Client: The target is a TetR/AcrR family transcriptional regulator C-terminal domain-containing protein from Streptomyces.

Target sequence: MRYCGRLLQLLLWSSSLRTLRMGIAEAERVPEIASGYHEAVFEAPTARISAYVSQTWGMTPEEARDTAQAIVGRTVHPELVQALLGTRKPIAEHPDKTALATDVDLNRIAASVRQLLPGKPTHS

Starting antibody Fv: VH: EVKLEESGGGLVQPGGSMKLSCVASGFLFAFFPTNWVRQSPEKGLDWVAEINGILADNVTHYAESVKGRFTISRDDSKNSVYLQMNNLRPEDTGIYYCTPELSSLAYWGQGTLVTVSA VL: DVVMTQTPLSLPVSLGDQASISCRSSQSLLDDGGKNQLHWFLQKPGQSPKLLIYKASNRISGVPERFSGSGSGTDFTLKISRVEAEDLGVYFCSQNLYKPLTFGGGTKLEIK

The two are predicted to dock like this:
């Protein structure tokens, strides 16, 4: 849960939002930047969560990847879209781990993620 | 605009120490692994160290030739990466570049020259 | 470590000639997503390396169409269809699929 909260916290930082908006606006003209952002910001966290879920819950690689994608989606929505569209205030200063619970609703994230996972860790 | 600026190089005697800095702007610096790569006439381009992005726990990796002597670190609040170099040897001489793993290493600074000579 | 072998080390040309530079890797550079993590750089005297071609065949924005990259797996080629004076310098290949990052030894493109 801290990892998912940390991901959202970093994405809500005003610098991250400004950069993501520029990447979206320039995606057709300079696709190499937009692709790099997608790889670093979304693909890498998904892969890390997928590995953790597979190891902890004994899921197949495909099940773990699908679960990880859902976890990332529920983590960032709706806050990321709200922030990109300006209907949610960004985090103005560089986000610090000690401000995690202040900066993001960890209870919402935990509740959403818990619904995607089995109760006890298993290996089948 | 993506920009990188290396600094901190100079002349140092063997066994000495030096700290290099790299300041980045124009991208999500915290999310990208950043490398130090050096260049010399004798060895060409030679990877030195990597510090991973914050979501990969800033894990560090080093070339075997510098392990135990060099330390890479980052301060994302300043968009900076550092390379602390101790017990320097003549073979460490070269131009040191900071290269984030953004767009297949598309972005390099101007480099900072390190000369290790008696 | 992945060894990157470039040939030739020196490539003398006349302006207007076609130039071809080879890069071979000791391991396949094809990643799980079907992309070759092989990149081509040009370094002019006194300058830092400049990326020309990424992931084997994609030109960076602003690179002229006379530059093309091809190959897959372990064998890669950079071609310049008509060499111009601004193309002279040292060309490097590199890979970032495996750690450590490794680079070819360079190919100096120079006037006969």
């Amino acid at each position: 849960m801290r990892y998912c909260g940390r991901l959202l916290q970093l994405l809500l930082w005003s610098s991250s939002l400004r950069t993501l908006r520029m990447g979206i606006a320039e995606a057709e003209r300079v696709p190499e930047i937009a692709s790099g952002y997608h790889e670093a910001v979304f693909e890498a966290p998904t892969a890390r969560i997928s590995a953790y879920v597979s190891q902890t819950w004994g899921m197949t690689p495909e099940e773990a990847r699908d679960t990880a994608q859902a976890i990332v989606g529920r983590t960032v929505h709706p806050e990321l879209v709200q922030a990109l569209l300006g209907t949610r205030k960004p985090i103005a200063e560089h986000p610090d781990k000690t401000a995690l619970a202040t900066d993001v609703d960890l209870n919402r994230i935990a509740a959403s993620v818990r619904q995607l996972l089995p109760g006890k860790p298993t290996h089948s | 605009e993506v920009k990188l600026e290396e600094s901190g190089g100079g002349l140092v005697q063997p066994g000495g120490s030096m700290k290099l800095s790299c300041v980045a702007s124009g991208f999500l610096f915290a999310f990208f692994p950043t490398n130090w790569v050096r260049q010399s006439p004798e060895k060409g381009l030679d990877w030195v160290a990597e510090i991973n992005g914050i979501l990969a726990d800033n894990v560090t990796h080093y070339a075997e030739s510098v392990k135990g002597r060099f330390t890479i670190s980052r301060d994302d609040s300043k968009n900076s990466v550092y390379l602390q170099m101790n017990n320097l040897r003549p073979e460490d001489t070269g131009i040191y570049y900071c290269t984030p793993e953004l767009s297949s290493l598309a972005y390099w600074g101007q480099g900072t020259l390190v000369t290790v000579s008696a | 470590d992945v060894v990157m072998t470039q040939t030739p080390l020196s490539l003398p040309v006349s302006l207007g000639d076609q130039a071809s530079i080879s890069c071979r890797s000791s391991q396949s550079l094809l990643d799980d997503g079907g992309k070759n993590q092989l990149h081509w750089f040009l370094q002019k005297p006194g300058q830092s390396p400049k990326l020309l071609i990424y992931k084997a065949s994609n030109r960076i924005s602003g690179v002229p169409e006379r530059f093309s990259g091809s190959g897959s797996g372990t064998d890669f080629t950079l071609k310049i269809s008509r060499v111009e004076a601004e193309d002279l310098g040292v060309y490097f290949c590199s890979q970032n699929l495996y750690k450590p990052l490794t680079f070819g030894g360079g190919t100096k493109l120079e006037i006969k």

Consultant: The structures and the effect of every swap are inferred from computer predictions, not measured.

Client: Numbering sequentially along each chain, the first step is VL S61R, in CDR-L2, where serine hydrogen-bonds to target E32. Does it compromise recognition?

Consultant: Yes, predicted recognition is compromised, so the starting design remains the parent, the best so far. Arginine yields no reliable pose. Its charge could suit glutamate, but it may be too long to replace serine's close hydrogen bond.

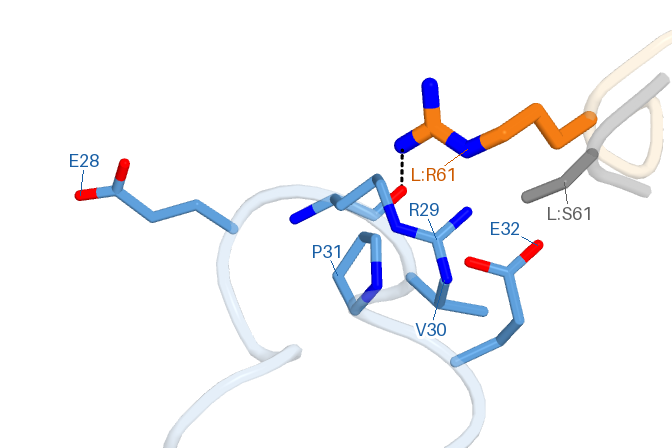
VL S61R, with the old side chain gray, the new one orange, and target E28 through E32 blue. Each close-up shows one of several predicted models, with close polar atoms joined by dashes; only those that persist from model to model count as bonds in the text.

Client: In CDR-H1, VH F32 rests against target G36, Y37 and A40. Summarise the binding consequence of F32Y.

Consultant: Reduced binding is predicted. The pose is uncertain, but the added hydroxyl may crowd this helix or be buried without a partner.

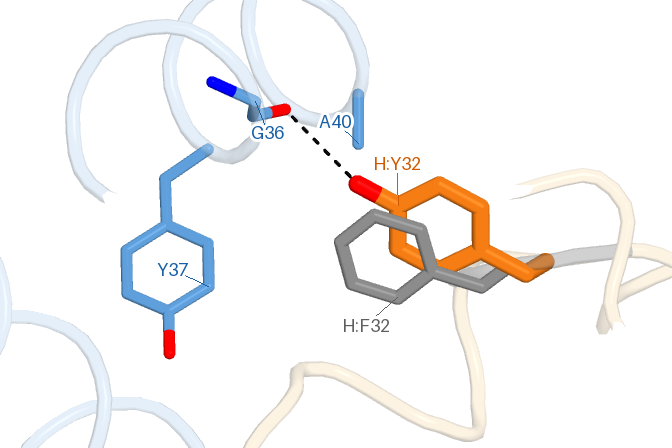
VH F32Y beside target G36, Y37 and A40.

Client: Its neighbour VH F31 touches target L10 and V41. Is F31Y favourable or unfavourable for binding?

Consultant: Neither; it looks neutral in the predictions, and the parent stays. Tyrosine keeps those contacts and hydrogen-bonds to the target's S16 and L10 backbone. Nearby contacts shift: VH L28 trades target T19 for W13 and S15, and VH F32 loses target G36. Gains and losses may cancel.

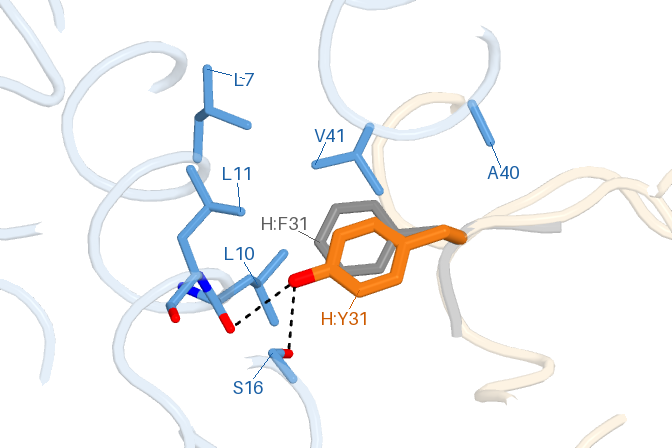
VH F31Y among target L10, S16 and V41.

Client: VL K55, in CDR-L2, forms a salt bridge with target E39. Would the antibody bind better or worse after K55R?

Consultant: Worse, according to the prediction. Arginine makes the same bridge, so the contacts don't explain the drop.

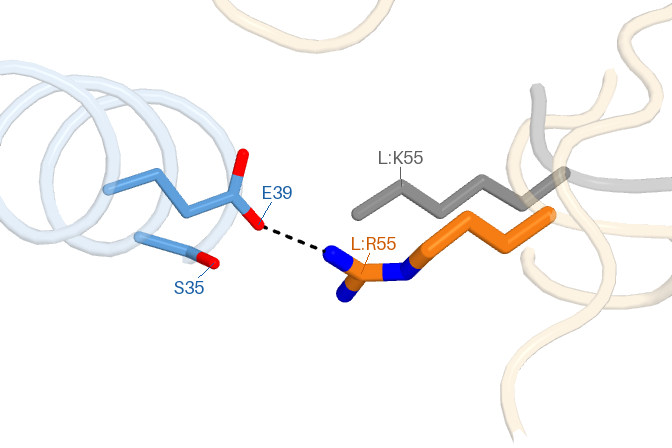
VL K55R near target S35 and E39.

Client: VH L28, in CDR-H1, nestles among target S16, T19, L20 and Y37. Does L28Y compromise recognition?

Consultant: Yes, recognition is expected to suffer. No dependable pose emerges, though a rigid aromatic ring is plausibly too bulky for the space leucine fills.

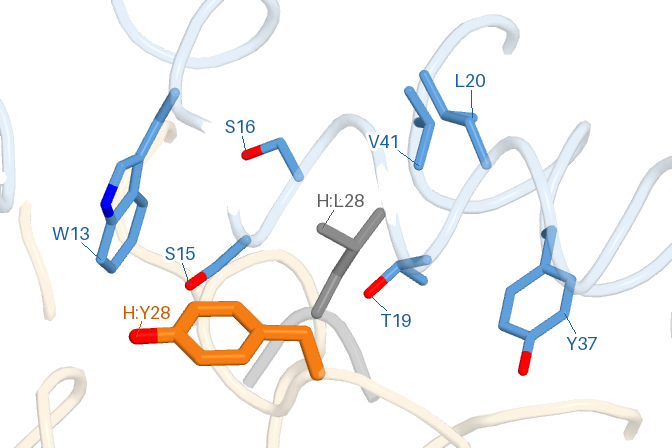
VH L28Y with target S16, T19, L20 and Y37.

Client: VH D57, in CDR-H2, makes a salt bridge to target R48. What is the binding consequence of D57Y?

Consultant: Greatly reduced binding is predicted, and the antibody cannot be placed with confidence. Tyrosine removes the negative charge that complements arginine and adds bulk; either could be costly.

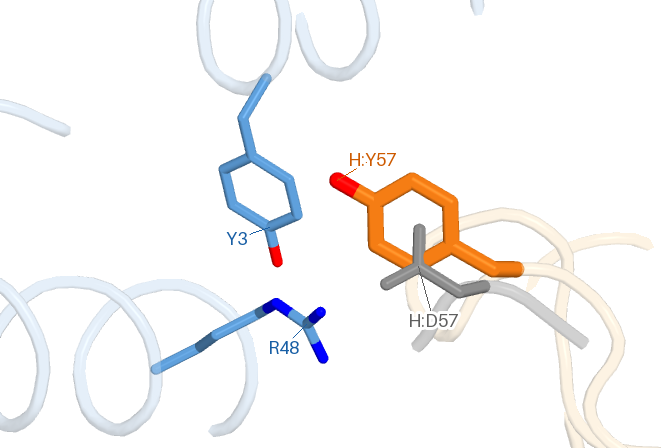
VH D57Y beside target Y3 and R48.

Client: VL I60, in CDR-L2, lies against target E32. State whether I60H is favourable or unfavourable for binding.

Consultant: Unfavourable, as modelled. Histidine keeps the contact and even hydrogen-bonds to that glutamate. Perhaps the bond doesn't repay stripping water from polar groups, and nonpolar packing serves better.

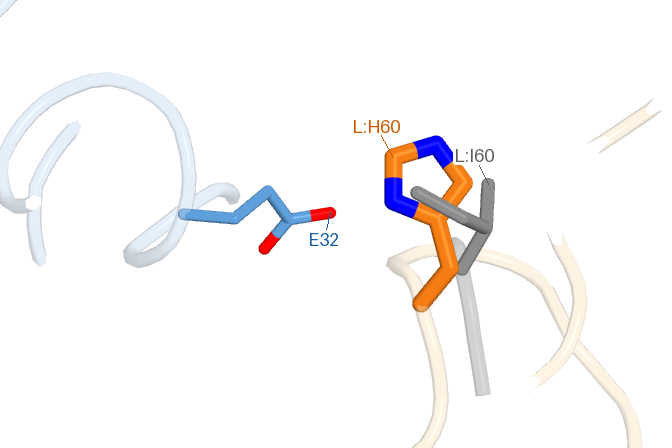
VL I60H next to target E32.

Client: VH S103, in CDR-H3, touches target E32 and hydrogen-bonds to its backbone. Would binding be better or worse after S103E?

Consultant: Worse, the prediction suggests. There is no trustworthy pose, but a longer, negative side chain beside the target's glutamate probably brings repulsion and crowding.

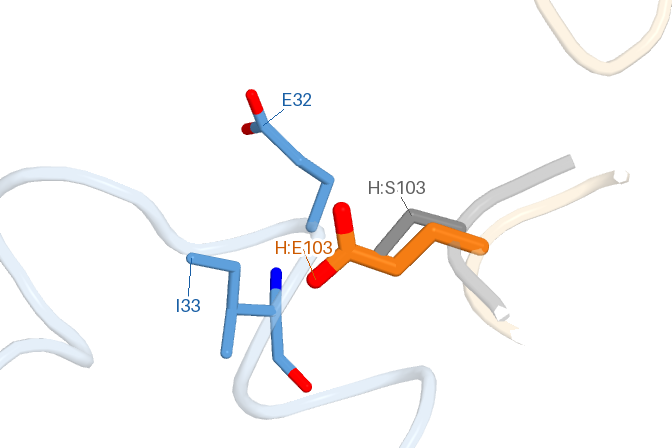
VH S103E near target E32 and I33.

Client: Back at VL I60 and its contact with target E32, does I60M compromise recognition?

Consultant: No, predicted recognition is essentially unaffected, and the parent keeps isoleucine. Methionine still meets the glutamate, although framework VL Y54 loses touch with it. Taken with histidine, this suggests a preference for nonpolar side chains here.

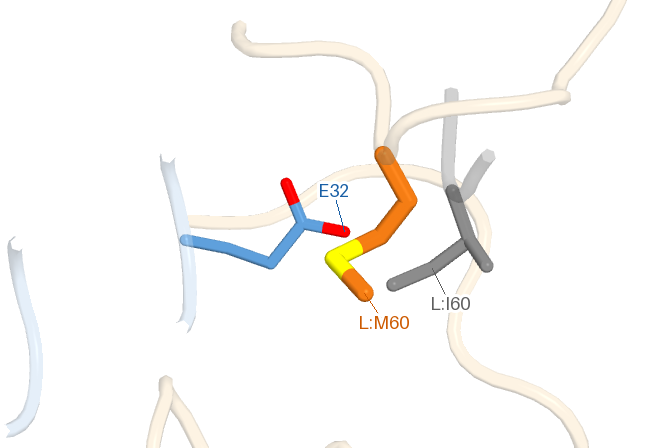
VL I60M beside target E32.

Client: VH F27, in CDR-H1, leans on target Y37. Summarise what F27Y does to binding.

Consultant: Enhanced binding is predicted, so this variant becomes the parent. The ring still meets target Y37, and no new hydrogen bond accounts for the gain. The hydroxyl might simply suit a partly exposed position.

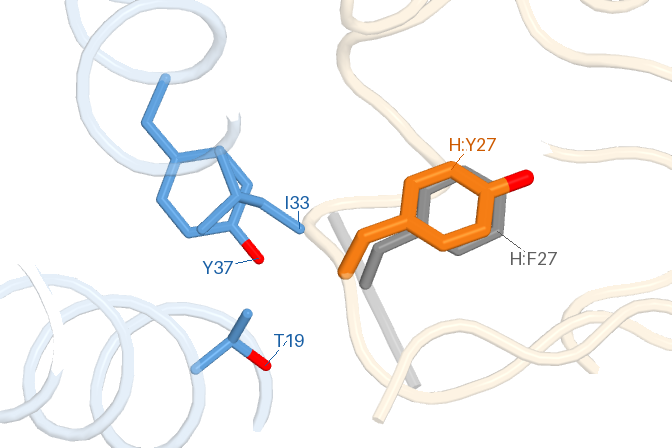
VH F27Y with target T19, I33 and Y37.

Client: On that parent, VH S103 still touches target E32 and bonds to its backbone. Is S103A favourable or unfavourable?

Consultant: Favourable for predicted binding, and it joins VH F27Y in the parent. Alanine gives up the hydrogen bond but keeps the packing. VH Y107 now reaches target I33, and the bridge from VH D57 to target R48, seen in the starting design, is regained. Given glutamate's result, a small, nonpolar residue may let the loop settle better.

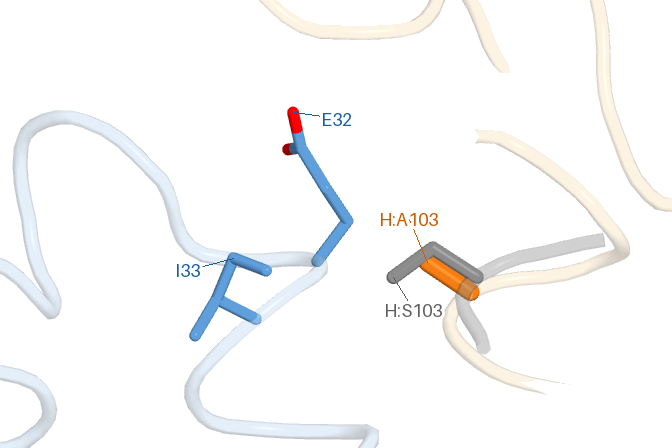
VH S103A alongside target E32 and I33.

Client: VH A30, in CDR-H1, makes no consistent contact with the target. Would the antibody bind better or worse after A30L?

Consultant: Neither; predicted binding is similar, so alanine stays. Leucine reaches target L10 and W13, but VH S77 loses target H94 and VH L102 loses target I33. Packing gained in one place seems offset elsewhere.

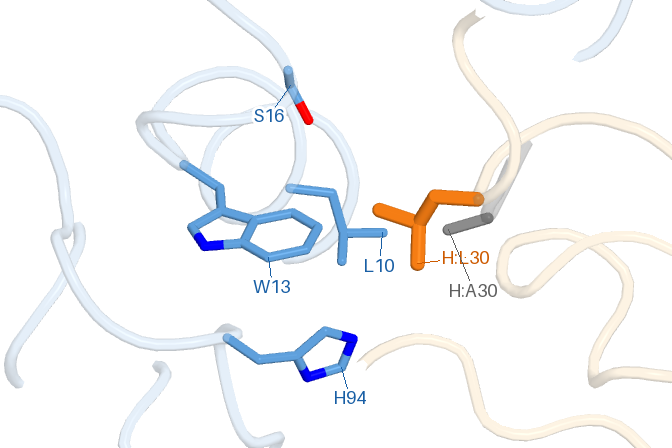
VH A30L near target L10, W13, S16 and H94.

Client: VH L55, in CDR-H2, sits against target Y3, R6, L7 and L10, and its backbone hydrogen-bonds to target R48. Does L55P compromise recognition?

Consultant: Yes, predicted recognition is severely compromised. Proline has backbone hydrogen bonds with target Y3 and R48 and touches target P45, but leucine's packing along the helix is gone. Losing that hydrophobic cover is the likely cause, and proline may also distort the loop.

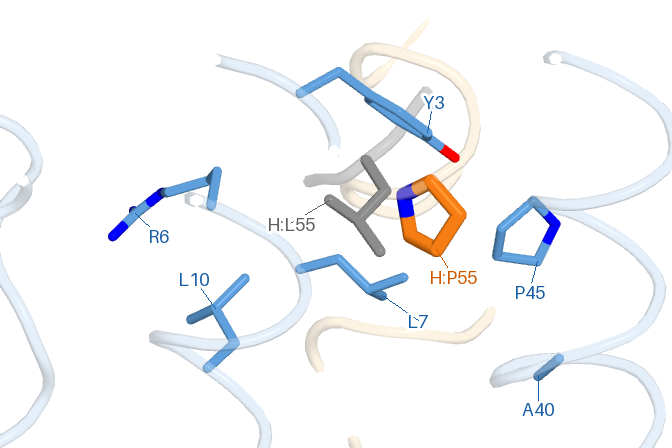
VH L55P among target Y3, R6, L7, L10 and P45.

Client: Returning to VH L28, against target S16, T19, L20 and Y37, what is the binding consequence of L28V?

Consultant: Sharply reduced binding is expected, with no reliable pose to inspect. Valine is hydrophobic too, but shorter and branched nearer the backbone. Since tyrosine also loses ground, the site probably needs leucine's particular reach and shape.

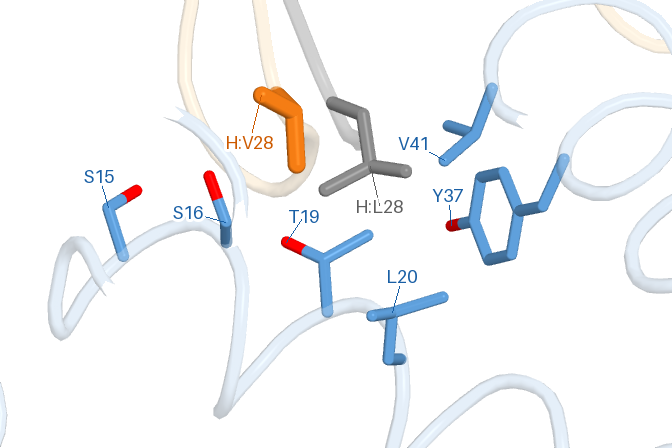
VH L28V with target S16, T19, L20 and Y37.

Client: VH I54, in CDR-H2, contacts target L10. State whether I54Q is favourable or unfavourable for binding.

Consultant: Favourable in the predictions, and the swap is carried into the parent. Glutamine still lies against target L10 and adds hydrogen bonds to target R6 and H94. Its carbon stem apparently preserves the packing while its amide satisfies polar neighbours that isoleucine cannot.

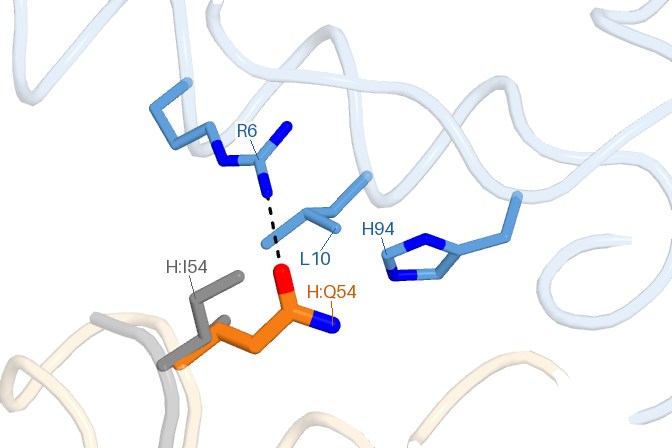
VH I54Q beside target R6, L10 and H94.

Client: Which design comes out best overall?

Consultant: The one carrying VH F27Y, I54Q and S103A, with VL unchanged. It is predicted to bind far better than the start, and its interface is modelled with confidence.

Final design: VH: EVKLEESGGGLVQPGGSMKLSCVASGYLFAFFPTNWVRQSPEKGLDWVAEINGQLADNVTHYAESVKGRFTISRDDSKNSVYLQMNNLRPEDTGIYYCTPELASLAYWGQGTLVTVSA VL: DVVMTQTPLSLPVSLGDQASISCRSSQSLLDDGGKNQLHWFLQKPGQSPKLLIYKASNRISGVPERFSGSGSGTDFTLKISRVEAEDLGVYFCSQNLYKPLTFGGGTKLEIK

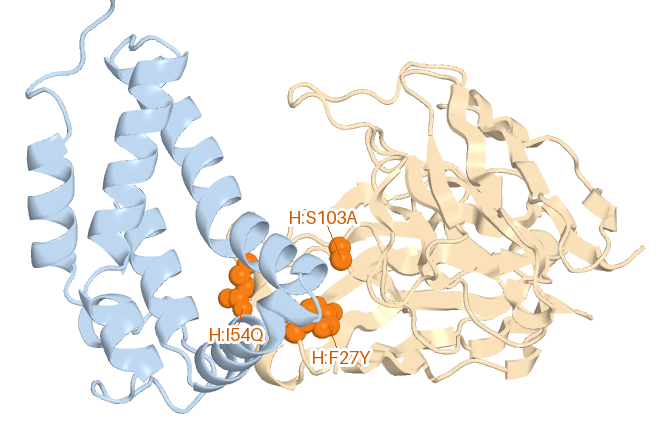
The whole final complex, with the target pale blue, the antibody pale orange, and the side chains changed by VH F27Y, I54Q and S103A as orange spheres.

Client: What does this target want from a binder?

Consultant: The predictions favour hydrophobic side chains fitted closely to its helices. Leucine suits VH 28, against target L20 and Y37, and VH 55, along target Y3 to L10. Aromatic rings complete that patch: tyrosine at VH 27, phenylalanine at VH 32, and either at VH 31.

Around it, they favour matched polar partners: VH Q54 for target R6 and H94, VH D57 for target R48, VL K55 for target E39, and VL S61 for target E32. That last glutamate also prefers alanine at VH 103 and isoleucine or methionine at VL 60.

They argue against shortening or enlarging VH L28, proline at VH 55, tyrosine in place of VH D57, an acid at VH 103, and arginine at VL 55 or 61. An extra hydrogen bond alone is a poor guide: new ones accompany a predicted gain at VH 54, no change at VH 31 and a loss at VL 60.